The site on this cupin domain of (S)-ureidoglycine aminohydrolase, from Glycine subgenus Soja, poses a problem of mixed chemistry. A binder must cover nonpolar side chains and the flat surface around a glycine while accommodating both acidic and basic groups nearby. Structures and binding outcomes here all come from computation, and none has been measured.

Target sequence: MTPNKLYFHLSPDLTTVFFHLTPELTMSVESKPTELRLLELGVISWTKWGRAPGQYESHTEAQETYFLLRGRVKFIPKDSTYDPIEFGAGDLVTIPKGLTCTWDISVAVDAHYKFQP

Starting antibody Fv: VH: DVQLQESGPSLVKPSQTLSLTCSVTGDTSGFQEWSWIRKFPGNRLEYMGYVIDEGDTYYNPSLKSRISITRDTSKNQYYLDLNSVTTEDTATYYCANLWNFYWGQGTLVTVSA VL: DIVLTQSPATLSVTPGNSVSLSCRASQSVMFSLHWYQQKSHESPRLLIKYALVLESGIPSRFSGSGSGTDFTLSINSVETEDFGMYFCQQDYTDLYTFGGGTKLEIK

Here is the predicted structure of the unmutated complex.
């Protein structure tokens, strides 16, 4: 069985890619959500977060959702056979609880984010 | 809470370099952008640029040949150098952290022969 | 450069009346638009961040609306302490820009 070849899907409107990283862990990248959608999600009230270029290891203790105002990221799940997952400015990214990963940041990240238990 | 305070000369002669210091006190953990802004007579505000703690800078293109912004994290200070000033550089200069919306009190710098 | 155009340049109001101040961006800044008050000889004071969010400690008579290119700061029942200059500022791009300001003065 070739892991991960059949575990990513697009939403019906083609704006969101779902990455099924393991049977238990799903990540999503939604491109250019509308301003109305961002308002309805409450993005402008989320925590401000920024990170300089560099490589950072992390492990998520809760689901994390990011909306990037600026930035360019190659996201590398631990021991994944995927190519790096790329996202940047204008992307709404949801990262599941329990994921060990590397953020390879080439353009400094300016984002709003929240934890979702 | 974060406090910012500008210091430096109030009078600079044309063609010299204007050098200002911003002293920062309070909690500055996490990502920060350290900015300089100036207000001209007539209340027009101009963003000059920023430096981050990692040393990366951004400069307003209209100033990029004359401006340098630098950061000394060990002294918790950052600096503005503006070269080759003219009377058109007379303004109130503010240091600010626009990531968290903190402003210094402002310092008037007059460029006059 | 993203140009922010504020109107009117001067707004005269009798205390107790309500006003709206306009800021128009030359291209979309989404919600990355902030409103400041600046009184004579003082530093700018943040009122509204991200177009809509009232800063802690700012009276609830202040509110912001809009997104994209058209933004409004509203002051319900203006008080004498509200007179002064008002600026919008965007941080959508690295070249942050400010509007030209609206002077709010007693009628």
């Amino acid at each position: 069985m070739t892991p991960n070849k059949l575990y990513f899907h697009l939403s019906p409107d083609l704006t969101t890619v779902f990455f099924h990283l393991t049977p238990e862990l799903t990540m999503s990248v939604e491109s250019k959500p509308t301003e109305l959608r961002l308002l309805e999600l409450g993005v402008i009230s989320w925590t401000k977060w920024g990170r300089a270029p560099g490589q950072y290891e992390s492990h998520t203790e809760a689901q994390e959702t990011y909306f990037l105002l600026r930035g360019r990221v190659k996201f590398i799940p631990k021991d994944s056979t995927y190519d790096p997952i790329e996202f940047g400015a204008g992307d709404l990214v949801t990262i599941p609880k329990g994921l060990t990963c590397t953020w390879d940041i080439s353009v400094a990240v300016d984002a709003h984010y929240k934890f979702q238990p | 809470d974060v406090q910012l305070q500008e210091s430096g000369p109030s009078l600079v002669k044309p063609s010299q370099t204007l050098s200002l210091t911003c002293s920062v006190t309070g909690d500055t953990s996490g990502f920060q952008e350290w900015s300089w802004i100036r207000k001209f007579p007539g209340n027009r505000l101009e963003y000059m640029g920023y430096v981050i703690d990692e040393g990366d800078t951004y400069y307003n293109p209209s100033l990029k040949s004359r401006i340098s912004i630098t950061r000394d994290t060990s002294k918790n200070q950052y600096y503005l150098d503006l070269n080759s000033v003219t009377t058109e550089d007379t303004a109130t200069y503010y240091c600010a952290n626009l990531w968290n919306f903190y402003w210094g009190q402002g310092t008037l710098v007059t460029v006059s022969a | 450069d993203i140009v922010l155009t504020q109107s009117p340049a001067t707004l005269s109001v009798t205390p107790g009346n309500s006003v709206s101040l306009s800021c128009r961006a030359s291209q979309s800044v989404m919600f990355s638009l902030h409103w400041y008050q600046q009184k004579s000889h003082e530093s700018p004071r943040l009122l509204i961040k991200y177009a809509l969010v009232l800063e802690s400690g700012i009276p609830s008579r202040f509110s912001g609306s809009g997104s994209g290119t058209d933004f409004t700061l509203s002051i319900n029942s203006v008080e004498t302490e509200d007179f002064g200059m008002y600026f919008c500022q965007q941080d959508y791009t690295d070249l942050y820009t400010f509007g030209g300001g609206t002077k709010l003065e007693i009628k």

Numbering runs sequentially along each chain. Antibody residues are labelled VH or VL, and unlabelled residues belong to the target.

In the starting design, which is the first lead, VH F31, VH E54 and VH W99 together cover the stretch from K48 to A52. VL F31, VL Y50, VL L52 and VL V53 gather around the helical residue I44. VH E33 and VL D94 form salt bridges with R70, while VL S28 and VL S67 hydrogen-bond to E35.

Round 1. Under VL F31K/Y50W, the predicted interface becomes much weaker. In the current lead, VL F31 lies against E35 and I44, and VL Y50 against I44 and H112. The variant has no reliable pose. A charge beside I44 or the larger indole could disrupt this packing, but the two effects cannot be separated.

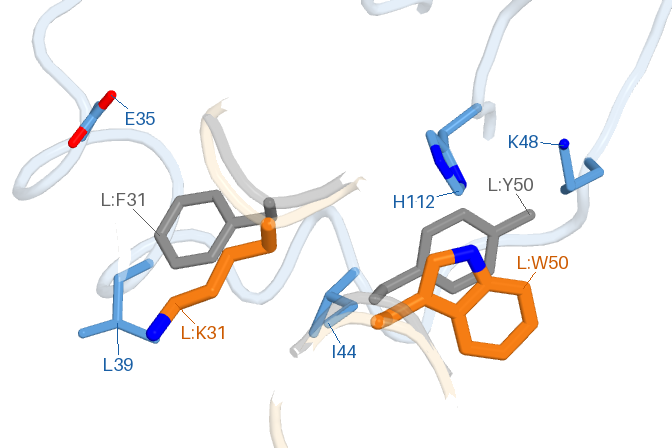
VL F31K/Y50W near E35, I44 and H112, with old side chains in gray, new ones in orange and target residues in blue. In every panel, a dashed line is a polar contact in that particular model; the text follows the consensus of the predictions, so the two can differ.

Round 2. VL D94Y is predicted to bind far more weakly than the current lead. The aspartate in CDR-L3 pairs with R70, and a neutral tyrosine cannot form that salt bridge. No dependable complex emerges, which suggests that this position needs the negative charge, the small size or both.

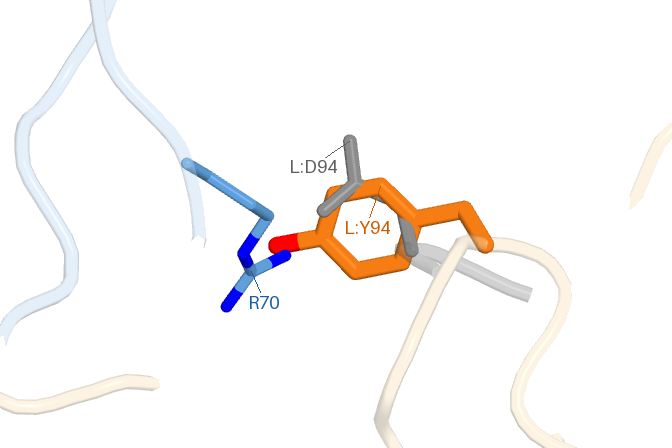
VL D94Y beside R70, with the variant laid onto the earlier design's pose.

Round 3. With VH E33D/VL Y92E in the binder, predicted affinity falls sharply. VH E33 originally bridges to R70, which VL Y92 only grazes, and the variant's placement is uncertain. The shorter aspartate may not reach its partner, or the added acid may be unwelcome.

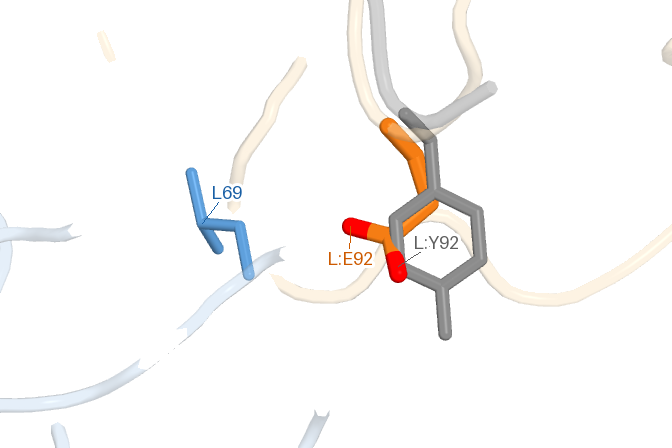
The VL Y92E change, shown with L69.

Round 4. Once VH Y58F is made, the modelled interaction is preserved. Neither ring makes sustained contact with the target from this CDR-H2 position, so the hydroxyl appears dispensable. VL F31 picks up packing against L39 without evident benefit, and the change is not kept.

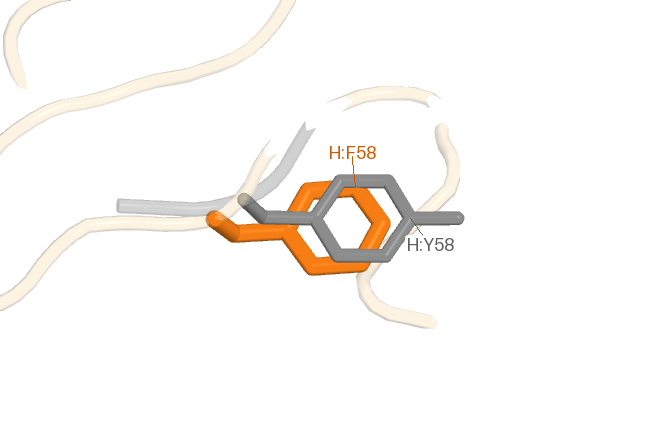
VH Y58F, with no target residue close enough to be drawn.

Round 5. Under VH E54D, the computed interface weakens greatly. The glutamate rests against A52 in a target loop, whereas the aspartate variant finds no well-defined pose. Since the charge is unchanged, the missing methylene probably matters for reach or packing.

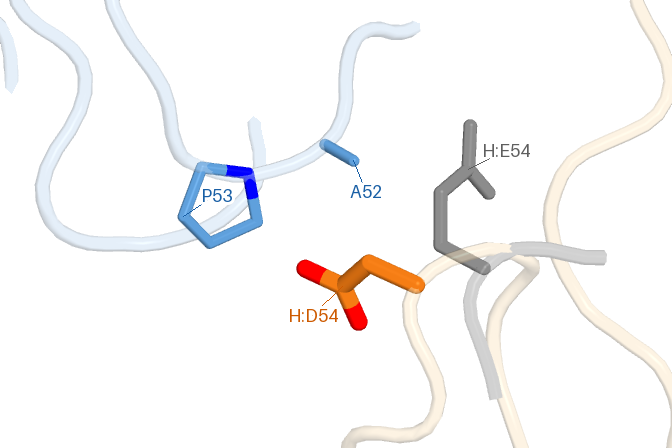
VH E54D next to A52 and P53.

Round 6. VL Y92F and the current lead are about equivalent in predicted binding. Tyrosine skims R70, and phenylalanine skims both L69 and R70. The hydroxyl seems to contribute little at this marginal position, and the lead is unchanged.

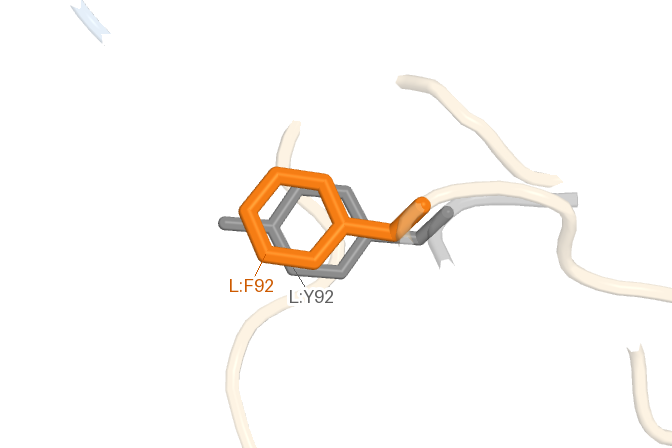
VL Y92F, with no target residue within drawing range.

Round 7. When VH E54L is introduced, expected affinity drops steeply. Leucine might seem a natural partner for A52, yet the glutamate's packing gives way to an unresolved binding mode. Leucine and aspartate are both shorter than glutamate and branch earlier, so length and shape may be what this position requires.

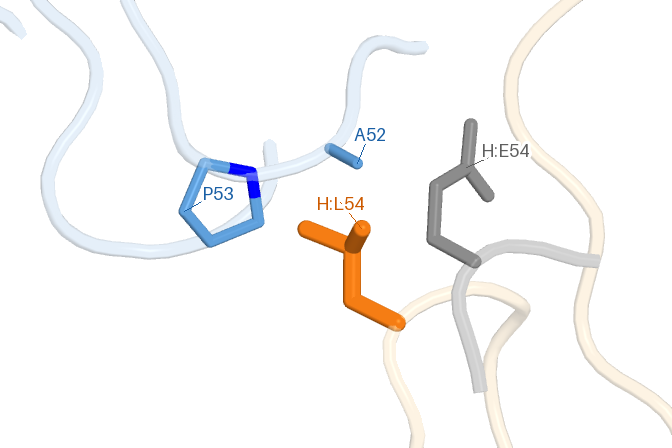
VH E54L next to A52 and P53.

Round 8. Once VH F31Q/VL L52R is made, the predicted interaction is severely undermined. In the lead, VH F31 lies over G50 and R51, and VL L52 touches I44. The variant cannot be placed reliably. Both changes swap nonpolar packing surface for polar groups, and either could be responsible.

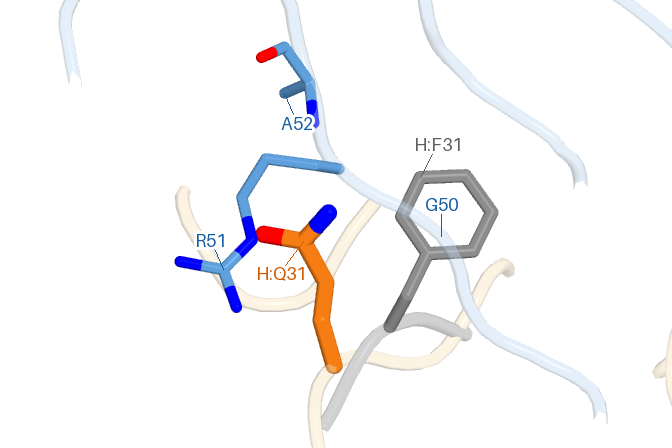
The VH F31Q change, shown with G50, R51 and A52.

Round 9. Under VL F31Y, the modelled interface becomes far weaker. The phenylalanine fits against E35 and I44, and adding just a hydroxyl leaves no trustworthy pose. This CDR-L1 ring probably occupies a snug, largely nonpolar space with no place for a polar tip, which would also fit the result with lysine in round 1.

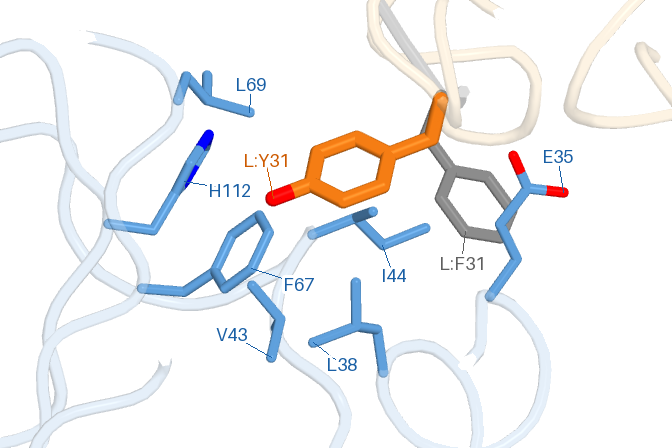
VL F31Y among E35, L38, I44, F67 and L69.

Round 10. Against the current lead, VL S32D/T93Y is much weaker in predicted binding. VL S32 lightly touches L69 and VL T93 lightly touches R70, while the variant has no settled pose. These slight contacts explain little, although a charge beside leucine or a bulky ring beside R70 could interfere.

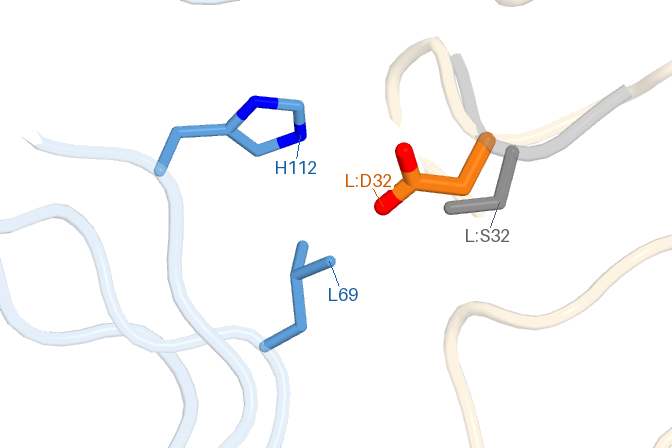
The VL S32D change, shown with L69 and H112.

Round 11. With VL F31K/Y50F in place, computed affinity falls heavily. The original rings both meet I44, and again no credible complex forms. The lysine shared with round 1 is the likelier cause, given the sensitivity of VL position 31, but VL Y50F is not tested alone.

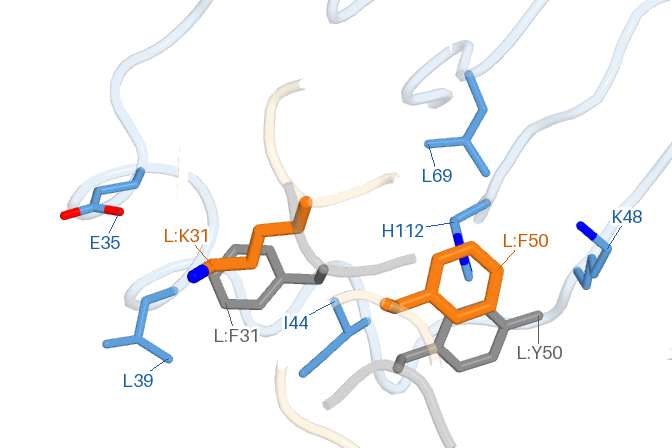
VL F31K/Y50F near E35, I44, K48 and H112.

Round 12. Once VL Y92K is made, the predicted interaction is strengthened. Lysine only brushes L69 and R70, just as phenylalanine does in round 6, so direct contacts do not account for the gain. The variant becomes the current lead.

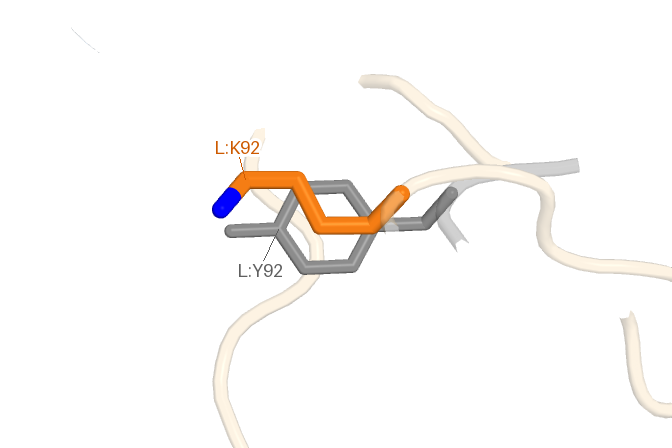
VL Y92K, with no target residue near enough to be shown.

Round 13. Under VH E33R, the modelled interface becomes stronger. The glutamate's salt bridge with R70 is replaced by one between the arginine and D110, and VL T93 gains a backbone hydrogen bond to R70. Two positive charges now lie close together, but the new interactions apparently outweigh the repulsion, perhaps because VL D94 already supplies R70 with a counter-charge. The change is carried forward.

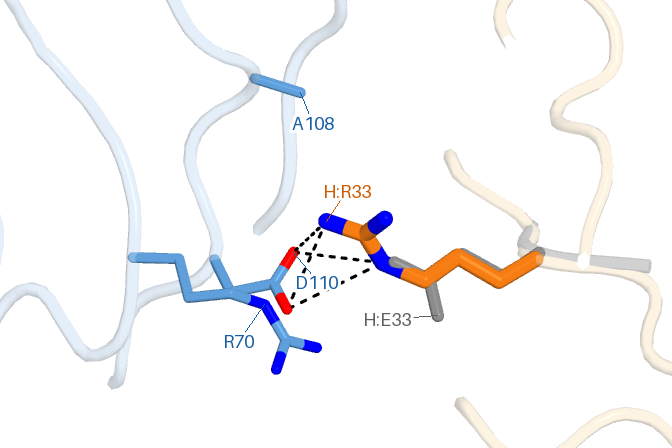
VH E33R with R70, A108 and D110.

Round 14. VH W99F/VL T93S is predicted to bind more strongly than the current lead. In CDR-H3, phenylalanine covers K48, W49, G50 and D110 as tryptophan does, and the serine retains the backbone hydrogen bond to R70. VH F31 gains packing on A52, while VH D56 loses P53 and VL M30 loses F67. Smaller side chains may let the surfaces settle together, though neither change can be credited alone. Both enter the lead.

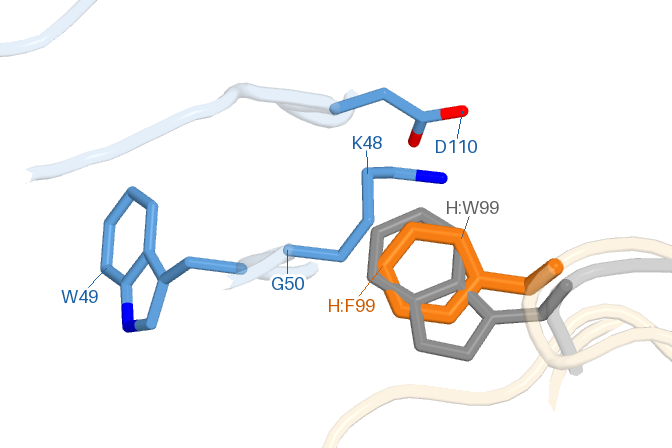
The VH W99F change against K48, W49, G50 and D110.

Round 15. When VL S93D is added, predicted affinity holds. The backbone hydrogen bond to R70 is lost, and the aspartate makes only glancing contact, with no salt bridge. Its charge may offset that loss, but the lead keeps serine.

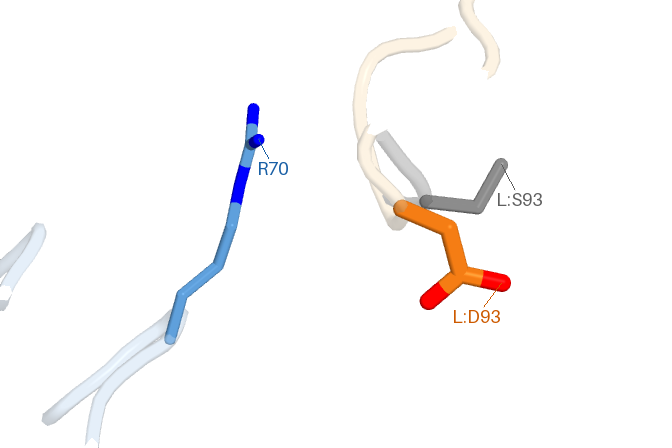
VL S93D beside R70.

Round 16. Once VH R33E/F99W is made, the computed interaction is weakened. Restoring these starting residues trades the D110 salt bridge for the one with R70, and tryptophan covers the same patch as phenylalanine. VH F31 loses A52 and A108, and VL D91 loses a backbone hydrogen bond to R70. The result agrees with rounds 13 and 14 without apportioning the effect, and the lead stands.

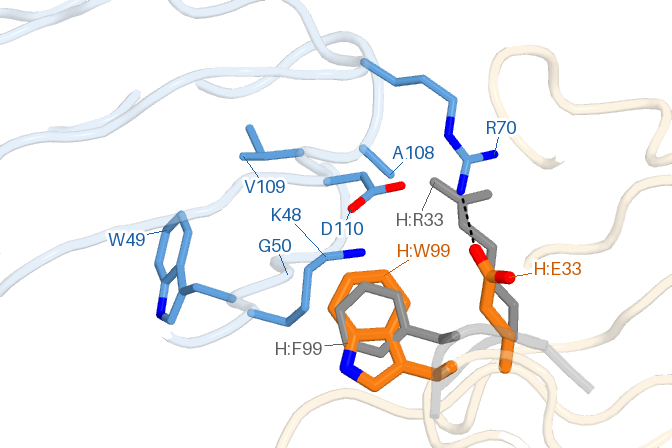
VH R33E/F99W with K48, W49, G50, R70 and D110.

Round 17. Under VH I52F/F99E, the predicted interface becomes weaker. VH I52 is only in light contact with A52 and P53, whereas phenylalanine there packs against R51, A52 and A108. However, VH E99 makes no lasting contact, and VH F31 leaves G50, R51 and A52. Elsewhere, VH R33 hydrogen-bonds to the V109 backbone, VH D56 meets A52 and VL M30 regains F67. These gains appear not to repay the lost aromatic cover over the strand, and neither change is kept.

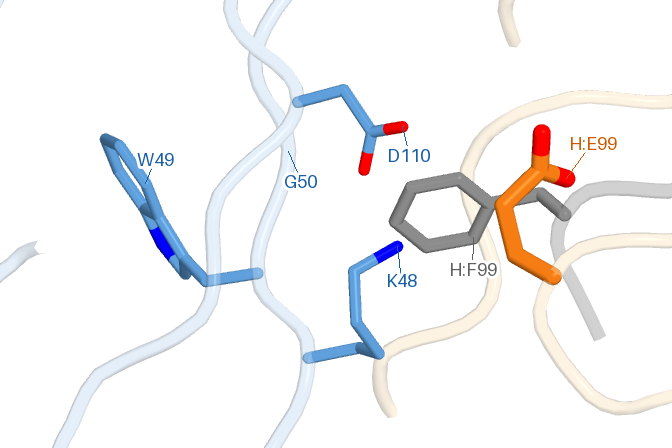
The VH F99E change, shown with K48, W49, G50 and D110.

The best design overall is the lead from round 14, carrying VH E33R/W99F and VL Y92K/T93S. It is predicted to bind far more strongly than the starting design, with a confidently modelled interface.

Final sequence: VH: DVQLQESGPSLVKPSQTLSLTCSVTGDTSGFQRWSWIRKFPGNRLEYMGYVIDEGDTYYNPSLKSRISITRDTSKNQYYLDLNSVTTEDTATYYCANLFNFYWGQGTLVTVSA VL: DIVLTQSPATLSVTPGNSVSLSCRASQSVMFSLHWYQQKSHESPRLLIKYALVLESGIPSRFSGSGSGTDFTLSINSVETEDFGMYFCQQDKSDLYTFGGGTKLEIK

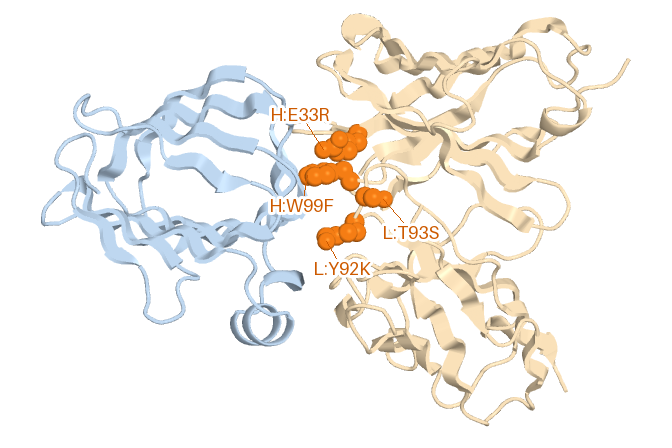
The whole final complex, with the target in pale blue, the binder in pale orange and side chains that differ from the start as orange spheres.

For this target, the predictions favor aromatic cover over K48 to A52, supplied by VH F31 and VH F99, with a full-length glutamate at VH 54. Around I44 they favor phenylalanine at VL 31, accompanied by VL L52, VL V53 and VL Y50, which also hydrogen-bonds to K48 in the final model. The preferred charge arrangement pairs VH R33 with D110 and VL D94 with R70, supported by backbone hydrogen bonds from VL D91 and VL S93 to R70. Lysine is preferred at VL 92 for reasons the contacts leave open.

The predictions argue against a polar tip at VL 31, shorter branched side chains at VH 54 and tyrosine in place of VL D94. On the less direct evidence of paired changes, they also discourage replacing the other packing residues with polar or charged ones.